# Reading a Helical Binder Against a Type III Secretion Chaperone

## The two chains and the site

The target is a type III secretion system chaperone from Hyphomicrobiales, a protein of the kind that escorts secreted proteins to the secretion machinery. The binder is an 87-residue helical minibinder.

Target sequence: MSANFETTIRRLWSGLRLPAPTFRDKPEVTLSIDGTDLKLAETADGRGLTVSGRLGRLSADPGERDGQTRRLLQIGLGLMASNCSWVGVDPDDPAGATMLAEARFDYADGRGDRLIGVIENVIQAVEILSPELSTRSRREPDHRGGTGGLEEAMIFRP

Starting binder sequence: HKTNKEFLEEFIDEIIEIIEEMAEETDDEDRKEYLKELAAYLKELKKSFKGNPTILEILRIFQEIAELAFSNGDPEEFEEVFSVFLQ

Computed backbone of the complex, before any changes:
């Protein structure tokens, strides 16, 4: 984990008016905004971080899964243009059936307000894409309204 | 009508064309070189396809392309690159 990750996350928390974050061993934090759970993780090259939001699971039914995947592809291509965001597969699901909306933020941009915009774009992508999967998979556990009600889950430091 | 492979190759070809046009239009030599290298990478990626991919495999390839395209540039500059697929 780099000092850039910690500095970037501290700046983000401050901009969201959250208490200072606590870091653990992994360069990864979670953030919940209005029921949308996000994971922010440092990239393997250490040059930035990925913002990921869960869309849900693909159907176990092959026909429905094929339709879901086609719609995710079509809408996701549009979101690369409109939101600089894309559809990905959750590497932590060995079945390859959990889908994410993702975007990247590079530290070289040097601007913390750009990360907030990246996060907003991912939240919008989740809202647009989640209905293409099961609506029940779209329900997220931590919905906290208002300022200061955001969940801060695991915080990892190297 | 089109196979998944043909669709994917057409997608990549359109991205390459736009990236090469951007490289010709920029006065920034570092950005020009980056865009040329990106176009060359996409051309090699297209040659690597060995069969007819599933839609999920296409999504994984798009995930890789997006990560690469947005990792070294201004995301707003690449909005036009990807807007061609809103048609």
């Amino acid at each position: 984990m780099s000092a850039n990750f910690e500095t970037t996350i501290r700046r983000l928390w401050s901009g969201l008016r959250l208490p200072a974050p606590t870091f653990r061993d992994k360069p990864e934090v979670t953030l919940s905004i209005d029921g949308t759970d996000l994971k922010l993780a440092e990239t393997a090259d250490g040059r930035g971080l990925t913002v990921s939001g869960r869309l849900g699971r693909l159907s176990a039914d092959p026909g429905e899964r094929d339709g879901q995947t086609r719609r995710l592809l079509q809408i996701g291509l549009g979101l690369m243009a409109s939101n600089c965001s894309w559809v990905g597969v959750d590497p932590d699901d060995p079945a390859g059936a959990t889908m994410l909306a993702e975007a990247r933020f590079d530290y070289a941009d040097g601007r913390g307000d750009r990360l907030i915009g990246v996060i907003e774009n991912v939240i919008q992508a989740v809202e647009i894409l989640s209905p293409e999967l099961s609506t029940r998979s779209r329900r997220e556990p931590d919905h906290r309204g208002g300022t200061g009600g955001l969940e801060e889950a695991m915080i990892f430091r190297p | 009508h089109k196979t998944n492979k043909e669709f994917l190759e057409e997608f990549i070809d359109e991205i390459i064309e736009i990236i090469e046009e951007m490289a010709e239009e920029t006065d920034d030599e570092d950005r020009k070189e980056y865009l040329k290298e990106l176009a060359a990478y996409l051309k090699e990626l297209k040659k690597s396809f060995k069969g007819n991919p599933t839609i999920l495999e296409i999504l994984r390839i798009f995930q890789e392309i997006a990560e690469l395209a947005f990792s070294n540039g201004d995301p707003e500059e690449f909005e036009e690159v990807f807007s061609v697929f809103l048609q």

The site on the target has two faces. One is helical and largely greasy, with Leu72, Leu73, Leu77, Met80 and Ala81, edged by Thr69 and Arg70. The other is formed by strands, where Trp86, Val87 and Val89 lie near the charged Glu102, Arg104 and Asp106. The binder's helix 3 runs between these faces, with helices 1 and 4 beside it.

Nobody has measured binding here; every structure and every effect below is the output of a prediction model.

Each mutant is compared with the template, meaning the best design so far. A mutation joins the template only when predicted binding improves.

## Helix 1 and the polar edge of helix 3

Characterise the effect of E21R on binding to the target. The binder's Glu21, on helix 1, makes no steady contact with the target.

Prediction: Neutral; binding is unaltered, and the template stays as it is. Arg21 finds no steady partner either. Reversing a charge probably matters little where the side chain meets nothing on the target.

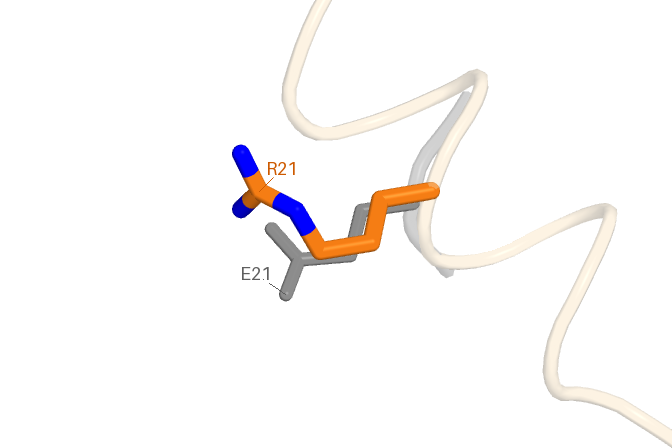
Close-up of E21R, with the old side chain gray and the new one orange, the old binder laid onto the new pose, and no target residue (these would be blue) close enough to be drawn. Here and below, any dashes link polar atoms that lie close in one sampled model; a bond that most other predictions lack is treated as absent in the text.

Does the E67Q variant weaken or strengthen the association of the binder with the target? On helix 3, the binder's Glu67 lies against the target's Trp86, with its negative charge close to that of the target's Glu102.

Prediction: It strengthens it, and E67Q joins the template. Gln67 keeps the Trp86 contact and hydrogen-bonds to Glu102. The likely reason is that a neutral amide replaces a charge repulsion with an attraction. The gain comes even though the binder's Phe7, Phe11 and Ala66 each lose a contact.

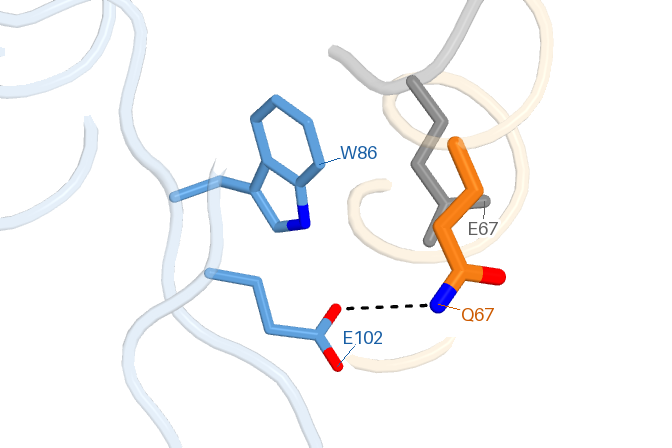
Close-up of E67Q with the target's Trp86 and Glu102.

## The loop after helix 3 and its surroundings

Relative to the template, would N72Y be expected to raise or lower binding to the target? The binder's Asn72 sits in the loop after helix 3 and has no steady target contact in this template.

Prediction: Lower it, most likely, so Asn72 stays. Tyr72 makes no steady contact itself. Nearby, the binder's Leu59 gains Gly88 and Met99 and its Ser71 gains a hydrogen bond to Arg104, while Ile55 loses Leu73. These changes don't explain the loss; the bulk of tyrosine may simply fit the loop poorly.

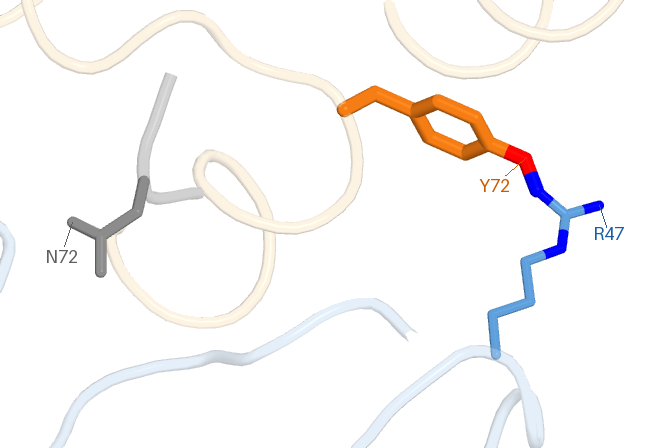
Close-up of N72Y with the target's Arg47, the old binder laid onto the new pose.

Does F70W leave binding intact? The binder's Phe70, near the end of helix 3, packs against the target's Trp86.

Prediction: Yes, essentially untouched, and the template keeps Phe70. Trp70 rests on the target's Cys84 and Arg104, and its side chain hydrogen-bonds to the backbone of Arg104. The binder's Phe78 and Phe85 also pick up contacts. Both residues are large and aromatic, which probably explains why the swap is tolerated.

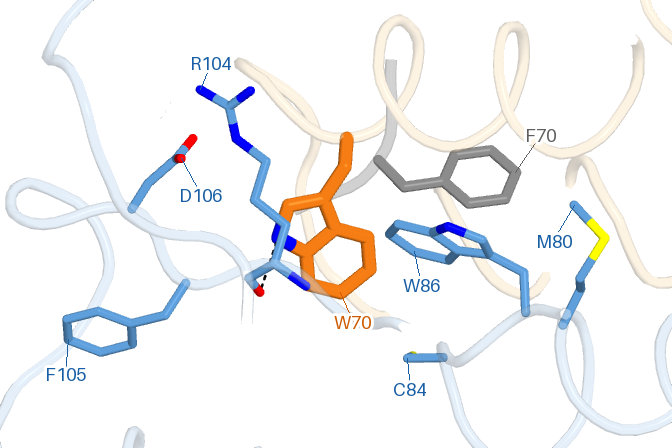
Close-up of F70W with the target's Met80, Cys84, Trp86, Arg104, Phe105 and Asp106.

What's the verdict on F11V? The binder's Phe11, on helix 1, has no steady target contact in the current template.

Prediction: Favourable; binding improves, and F11V is carried forward. Val11 touches nothing steadily, while the binder's Phe85 gains packing on the target's Leu77. That one contact is a thin explanation, so the cause remains open.

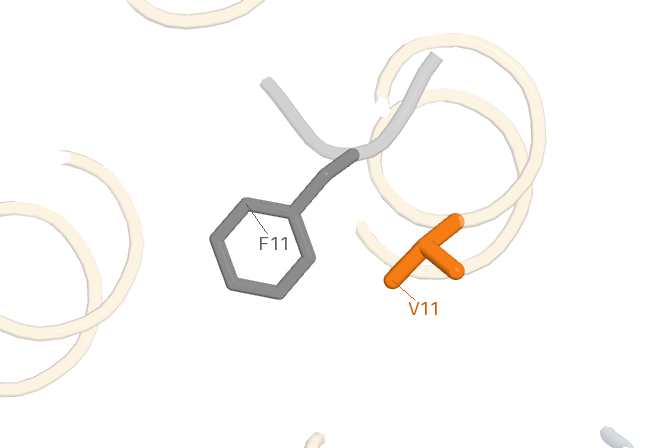
Close-up of F11V, with no target residue close enough to be drawn.

Does N72A sacrifice binding strength? In the present template, the binder's Asn72 just grazes the target's Asp106.

Prediction: Yes, strength is sacrificed, and Asn72 stays. Ala72 has no steady contact, and the whole pose shifts. Alanine cannot offer the polar group that asparagine presents to this charged edge, which may contribute.

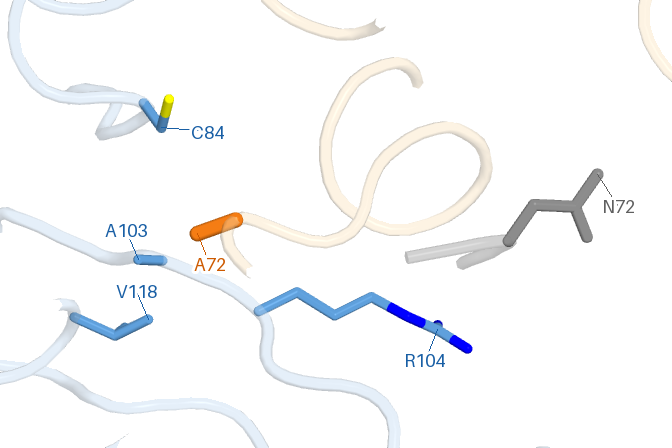
Close-up of N72A with the target's Cys84, Ala103, Arg104 and Val118, the old binder laid onto the new pose.

## The first turns of helix 3

Characterise the effect of L56I on binding to the target. The binder's Leu56, early in helix 3, packs on the target's Leu58 and Met99.

Prediction: Unfavourable; binding suffers, and the template is unchanged. Ile56 only brushes Val89. The binder's Ala66 gains Met80, but its Gln67 loses the hydrogen bond to Glu102. Isoleucine is just as greasy as leucine, so its different shape is the likelier problem.

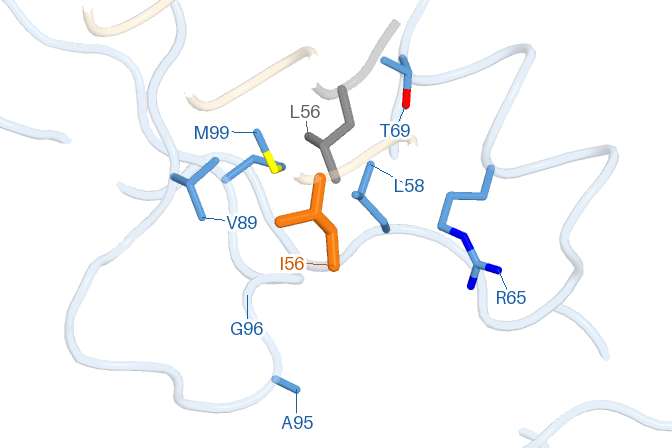
Close-up of L56I with the target's Leu58, Arg65, Thr69, Val89, Ala95, Gly96 and Met99.

Does the I55L variant weaken or strengthen the association of the binder with the target? The binder's Ile55 packs on the target's Thr69, Arg70, Leu73 and Met154.

Prediction: It does neither, and Ile55 stays in the template. Leu55 keeps Thr69 and Arg70 and exchanges the other two for Leu150. The binder's Leu59 and Phe62 also trade some contacts. Two greasy side chains of equal size probably serve about equally well here.

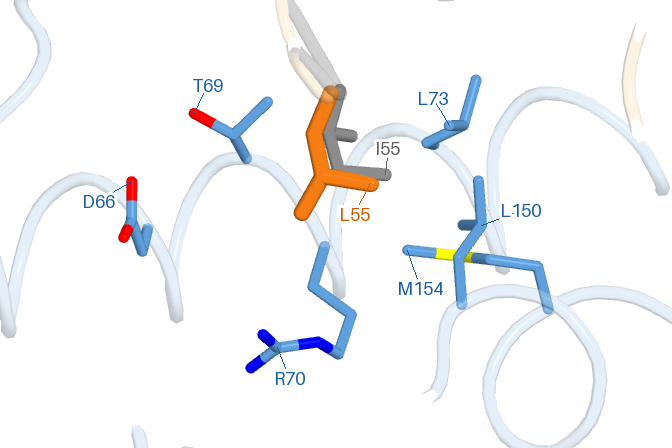
Close-up of I55L with the target's Asp66, Thr69, Arg70, Leu73, Leu150 and Met154.

## Helix 4

Relative to the template, would V84R be expected to raise or lower binding to the target? The binder's Val84, on helix 4, has no steady target contact.

Prediction: Lower it, most likely, so V84R is dropped. Arg84 also lacks a steady contact, but the neighbouring Phe85 of the binder loses its packing on the target's Leu77. A long, charged side chain may disturb this part of the helix.

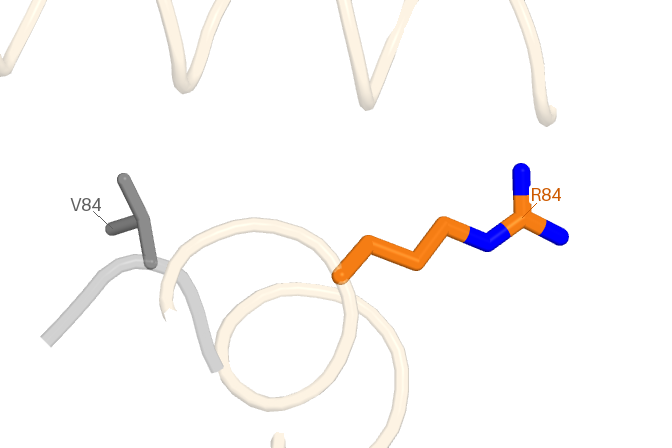
Close-up of V84R, the old binder laid onto the new pose, with no target residue close enough to be drawn.

Does F78Y leave binding intact? The binder's Phe78, also on helix 4, packs on the target's Met80, Cys84 and Trp86.

Prediction: No, it impairs binding, and Phe78 remains. Tyr78 loses all three contacts, and the binder's Gln67 loses its hydrogen bond to Glu102. The added hydroxyl probably sits badly in a greasy spot.

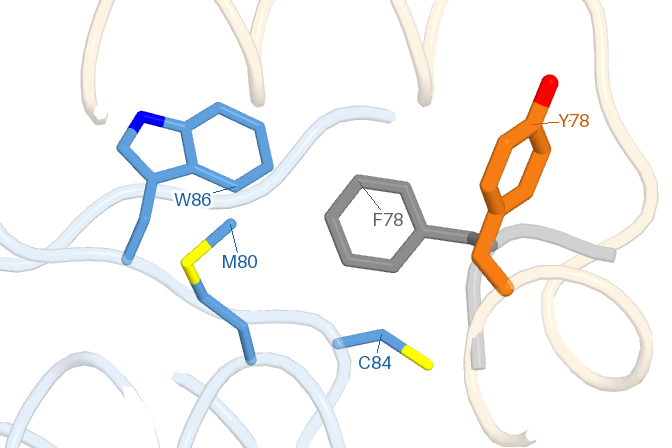
Close-up of F78Y with the target's Met80, Cys84 and Trp86.

## The greasy stripe of helix 3

What's the verdict on F70L? The binder's Phe70 packs on the target's Arg104 in this template.

Prediction: Unfavourable, with much weaker binding, so Phe70 stays. Leu70 packs on Trp86 instead. Leucine is smaller and lacks an aromatic ring, a plausible reason why it fails where tryptophan is tolerated.

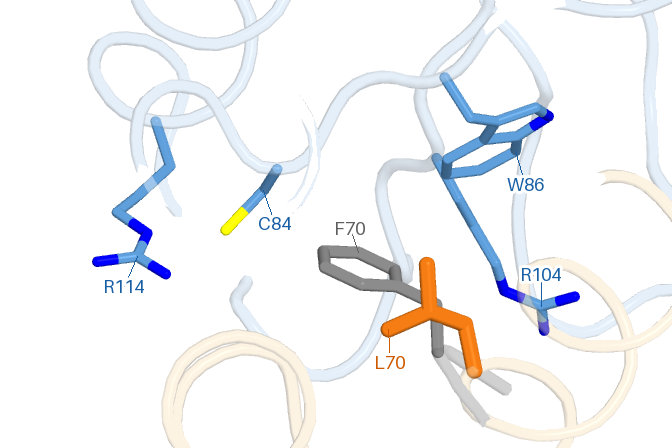
Close-up of F70L with the target's Cys84, Trp86, Arg104 and Arg114.

Does F62K sacrifice binding strength? The binder's Phe62, midway along helix 3, packs on the target's Leu73 and Leu77.

Prediction: Yes, a great deal of strength is sacrificed, and the template is kept. The model can no longer place the binder with confidence, so Lys62 has no contacts worth reading. A positive charge among leucines is the likely fault.

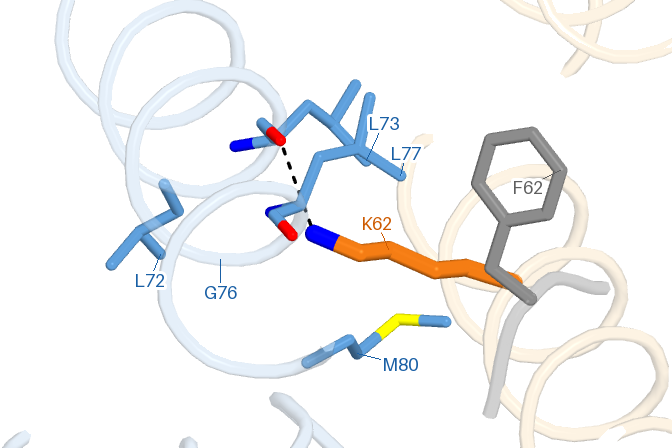
Close-up of F62K with the target's Leu72, Leu73, Gly76, Leu77 and Met80.

Characterise the effect of L59E on binding to the target. The binder's Leu59 packs on the target's Thr69, Leu72, Leu73 and Val87.

Prediction: Strongly unfavourable; binding suffers badly, and Leu59 stays. Again no trustworthy placement emerges. Glutamate probably pays a high price for bringing its charge into greasy surroundings.

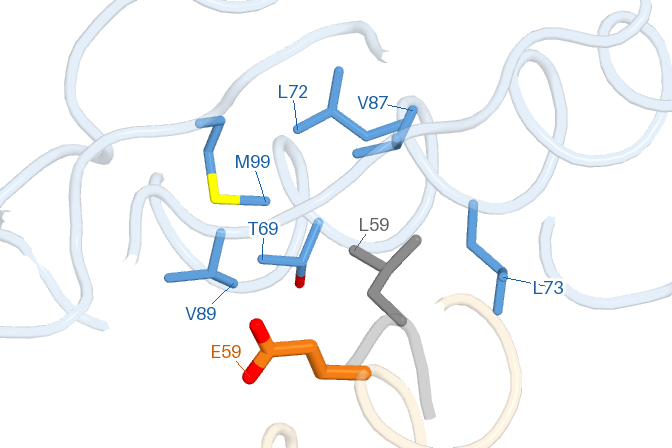
Close-up of L59E with the target's Thr69, Leu72, Leu73, Val87, Val89 and Met99, the variant laid onto the earlier design's pose.

## Helix 4 beside helix 1

Does the F85Y variant weaken or strengthen the association of the binder with the target? The binder's Phe85, on helix 4, packs on the target's Leu77 and Met80.

Prediction: It strengthens it by a large margin, and F85Y joins the template. Tyr85 itself has no steady contact. The pose shifts: the binder's Asn4 hydrogen-bonds to Arg70 and its Phe7 packs on Arg70 and Leu73, while Ile55 and Leu56 lose contacts. The benefit may come through this new helix 1 contact rather than from Tyr85 directly.

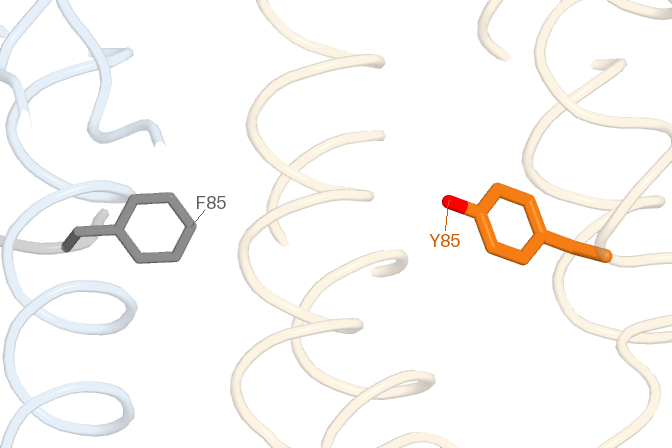
Close-up of F85Y, the old binder laid onto the new pose, with no target residue close enough to be drawn.

## Mid-helix 3 and its helix 1 neighbour

Relative to the template, would A66G be expected to raise or lower binding to the target? The binder's Ala66, on helix 3, packs on the target's Met80 and Trp86.

Prediction: Lower it, most likely, and by a lot, so Ala66 stays. Gly66 only skims those two residues, and the pose shifts. The binder's Gln63 and Phe82 gain contacts, but Phe7, Val11 and Glu14 lose theirs. Glycine has no side chain to pack and tends to loosen a helix, which could account for the drop.

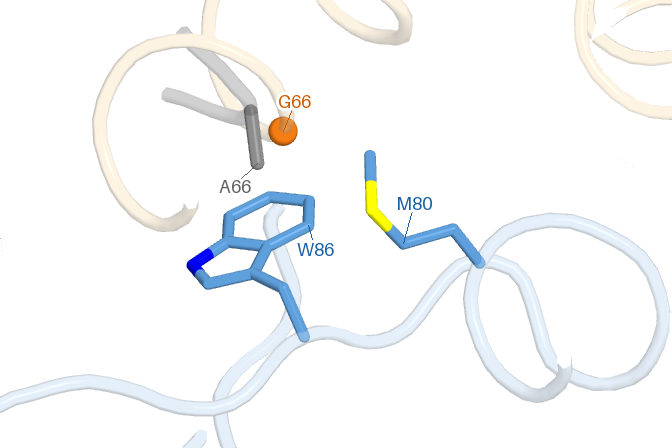
Close-up of A66G with the target's Met80 and Trp86.

Does E10F leave binding intact? The binder's Glu10, on helix 1, has no steady target contact.

Prediction: Yes, essentially untouched, and Glu10 is retained. Phe10 comes only lightly against the target's Leu77, probably too slight a contact to matter.

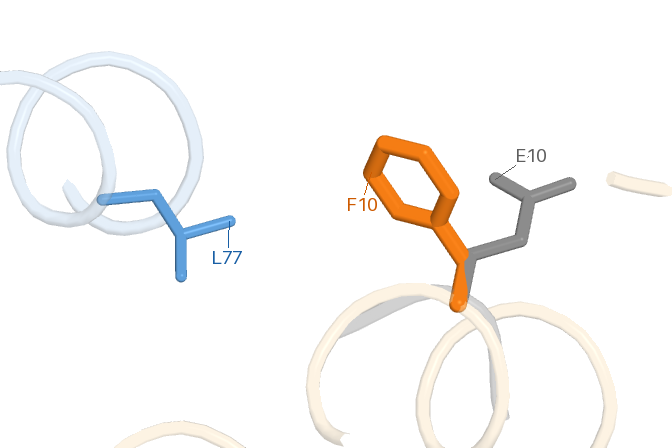
Close-up of E10F with the target's Leu77.

What's the verdict on F62Y? The binder's Phe62 now packs on the target's Leu73, Gly76, Leu77, Met80, Trp86 and Val87.

Prediction: Neutral. Binding's unchanged, and Phe62 stays. Tyr62 keeps all six contacts and adds side-chain hydrogen bonds to the backbone of Gly76 and Val87, while the binder's Ile18 loses Ala81. Tyrosine remains large and aromatic, which likely preserves the fit.

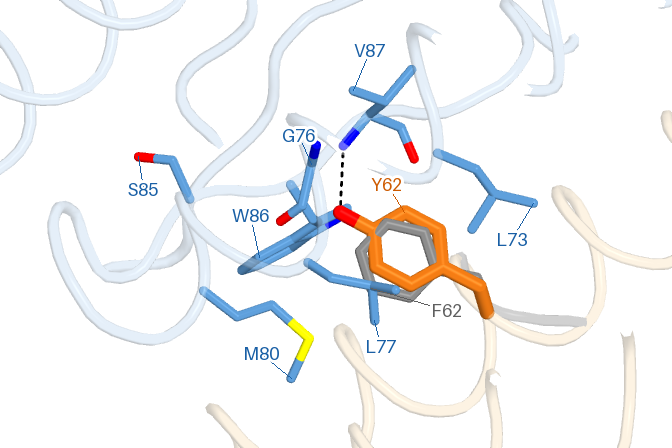
Close-up of F62Y with the target's Leu73, Gly76, Leu77, Met80, Ser85, Trp86 and Val87.

The best design is therefore the start plus E67Q, F11V and F85Y, predicted to bind far better than the start.

Best binder sequence: HKTNKEFLEEVIDEIIEIIEEMAEETDDEDRKEYLKELAAYLKELKKSFKGNPTILEILRIFQEIAQLAFSNGDPEEFEEVFSVYLQ

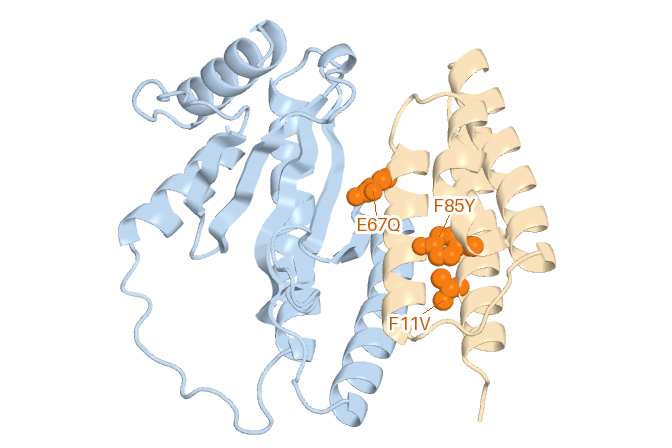
The whole complex, target pale blue and binder pale orange, with the side chains that differ from the start as orange spheres.

## What this target wants from a binder

The predictions favor a greasy helix 3 set between the target's leucines and its Trp86 strand. Position 59 needs a greasy side chain, and leucine serves; glutamate is to be avoided. Position 62 needs a large aromatic, phenylalanine or tyrosine, not lysine. Position 70 accepts phenylalanine or tryptophan but not leucine. Position 55 takes isoleucine or leucine, and position 66 favors alanine over glycine. At position 56 leucine is favored over isoleucine, though that test predates the shift in pose.

Near the target's Glu102, a neutral polar residue such as Gln67 is expected to serve better than another negative charge. In the loop, Asn72 is favored over both tyrosine and alanine; in the best design it hydrogen-bonds to the target's Asp106.

Helix 4 calls for more caution. Phe78 is favored over tyrosine and Val84 over arginine, yet Tyr85 is favored over phenylalanine without touching the target. On helix 1, Val11 helps for reasons the contacts leave unclear, while positions 10 and 21 appear tolerant of the changes tried.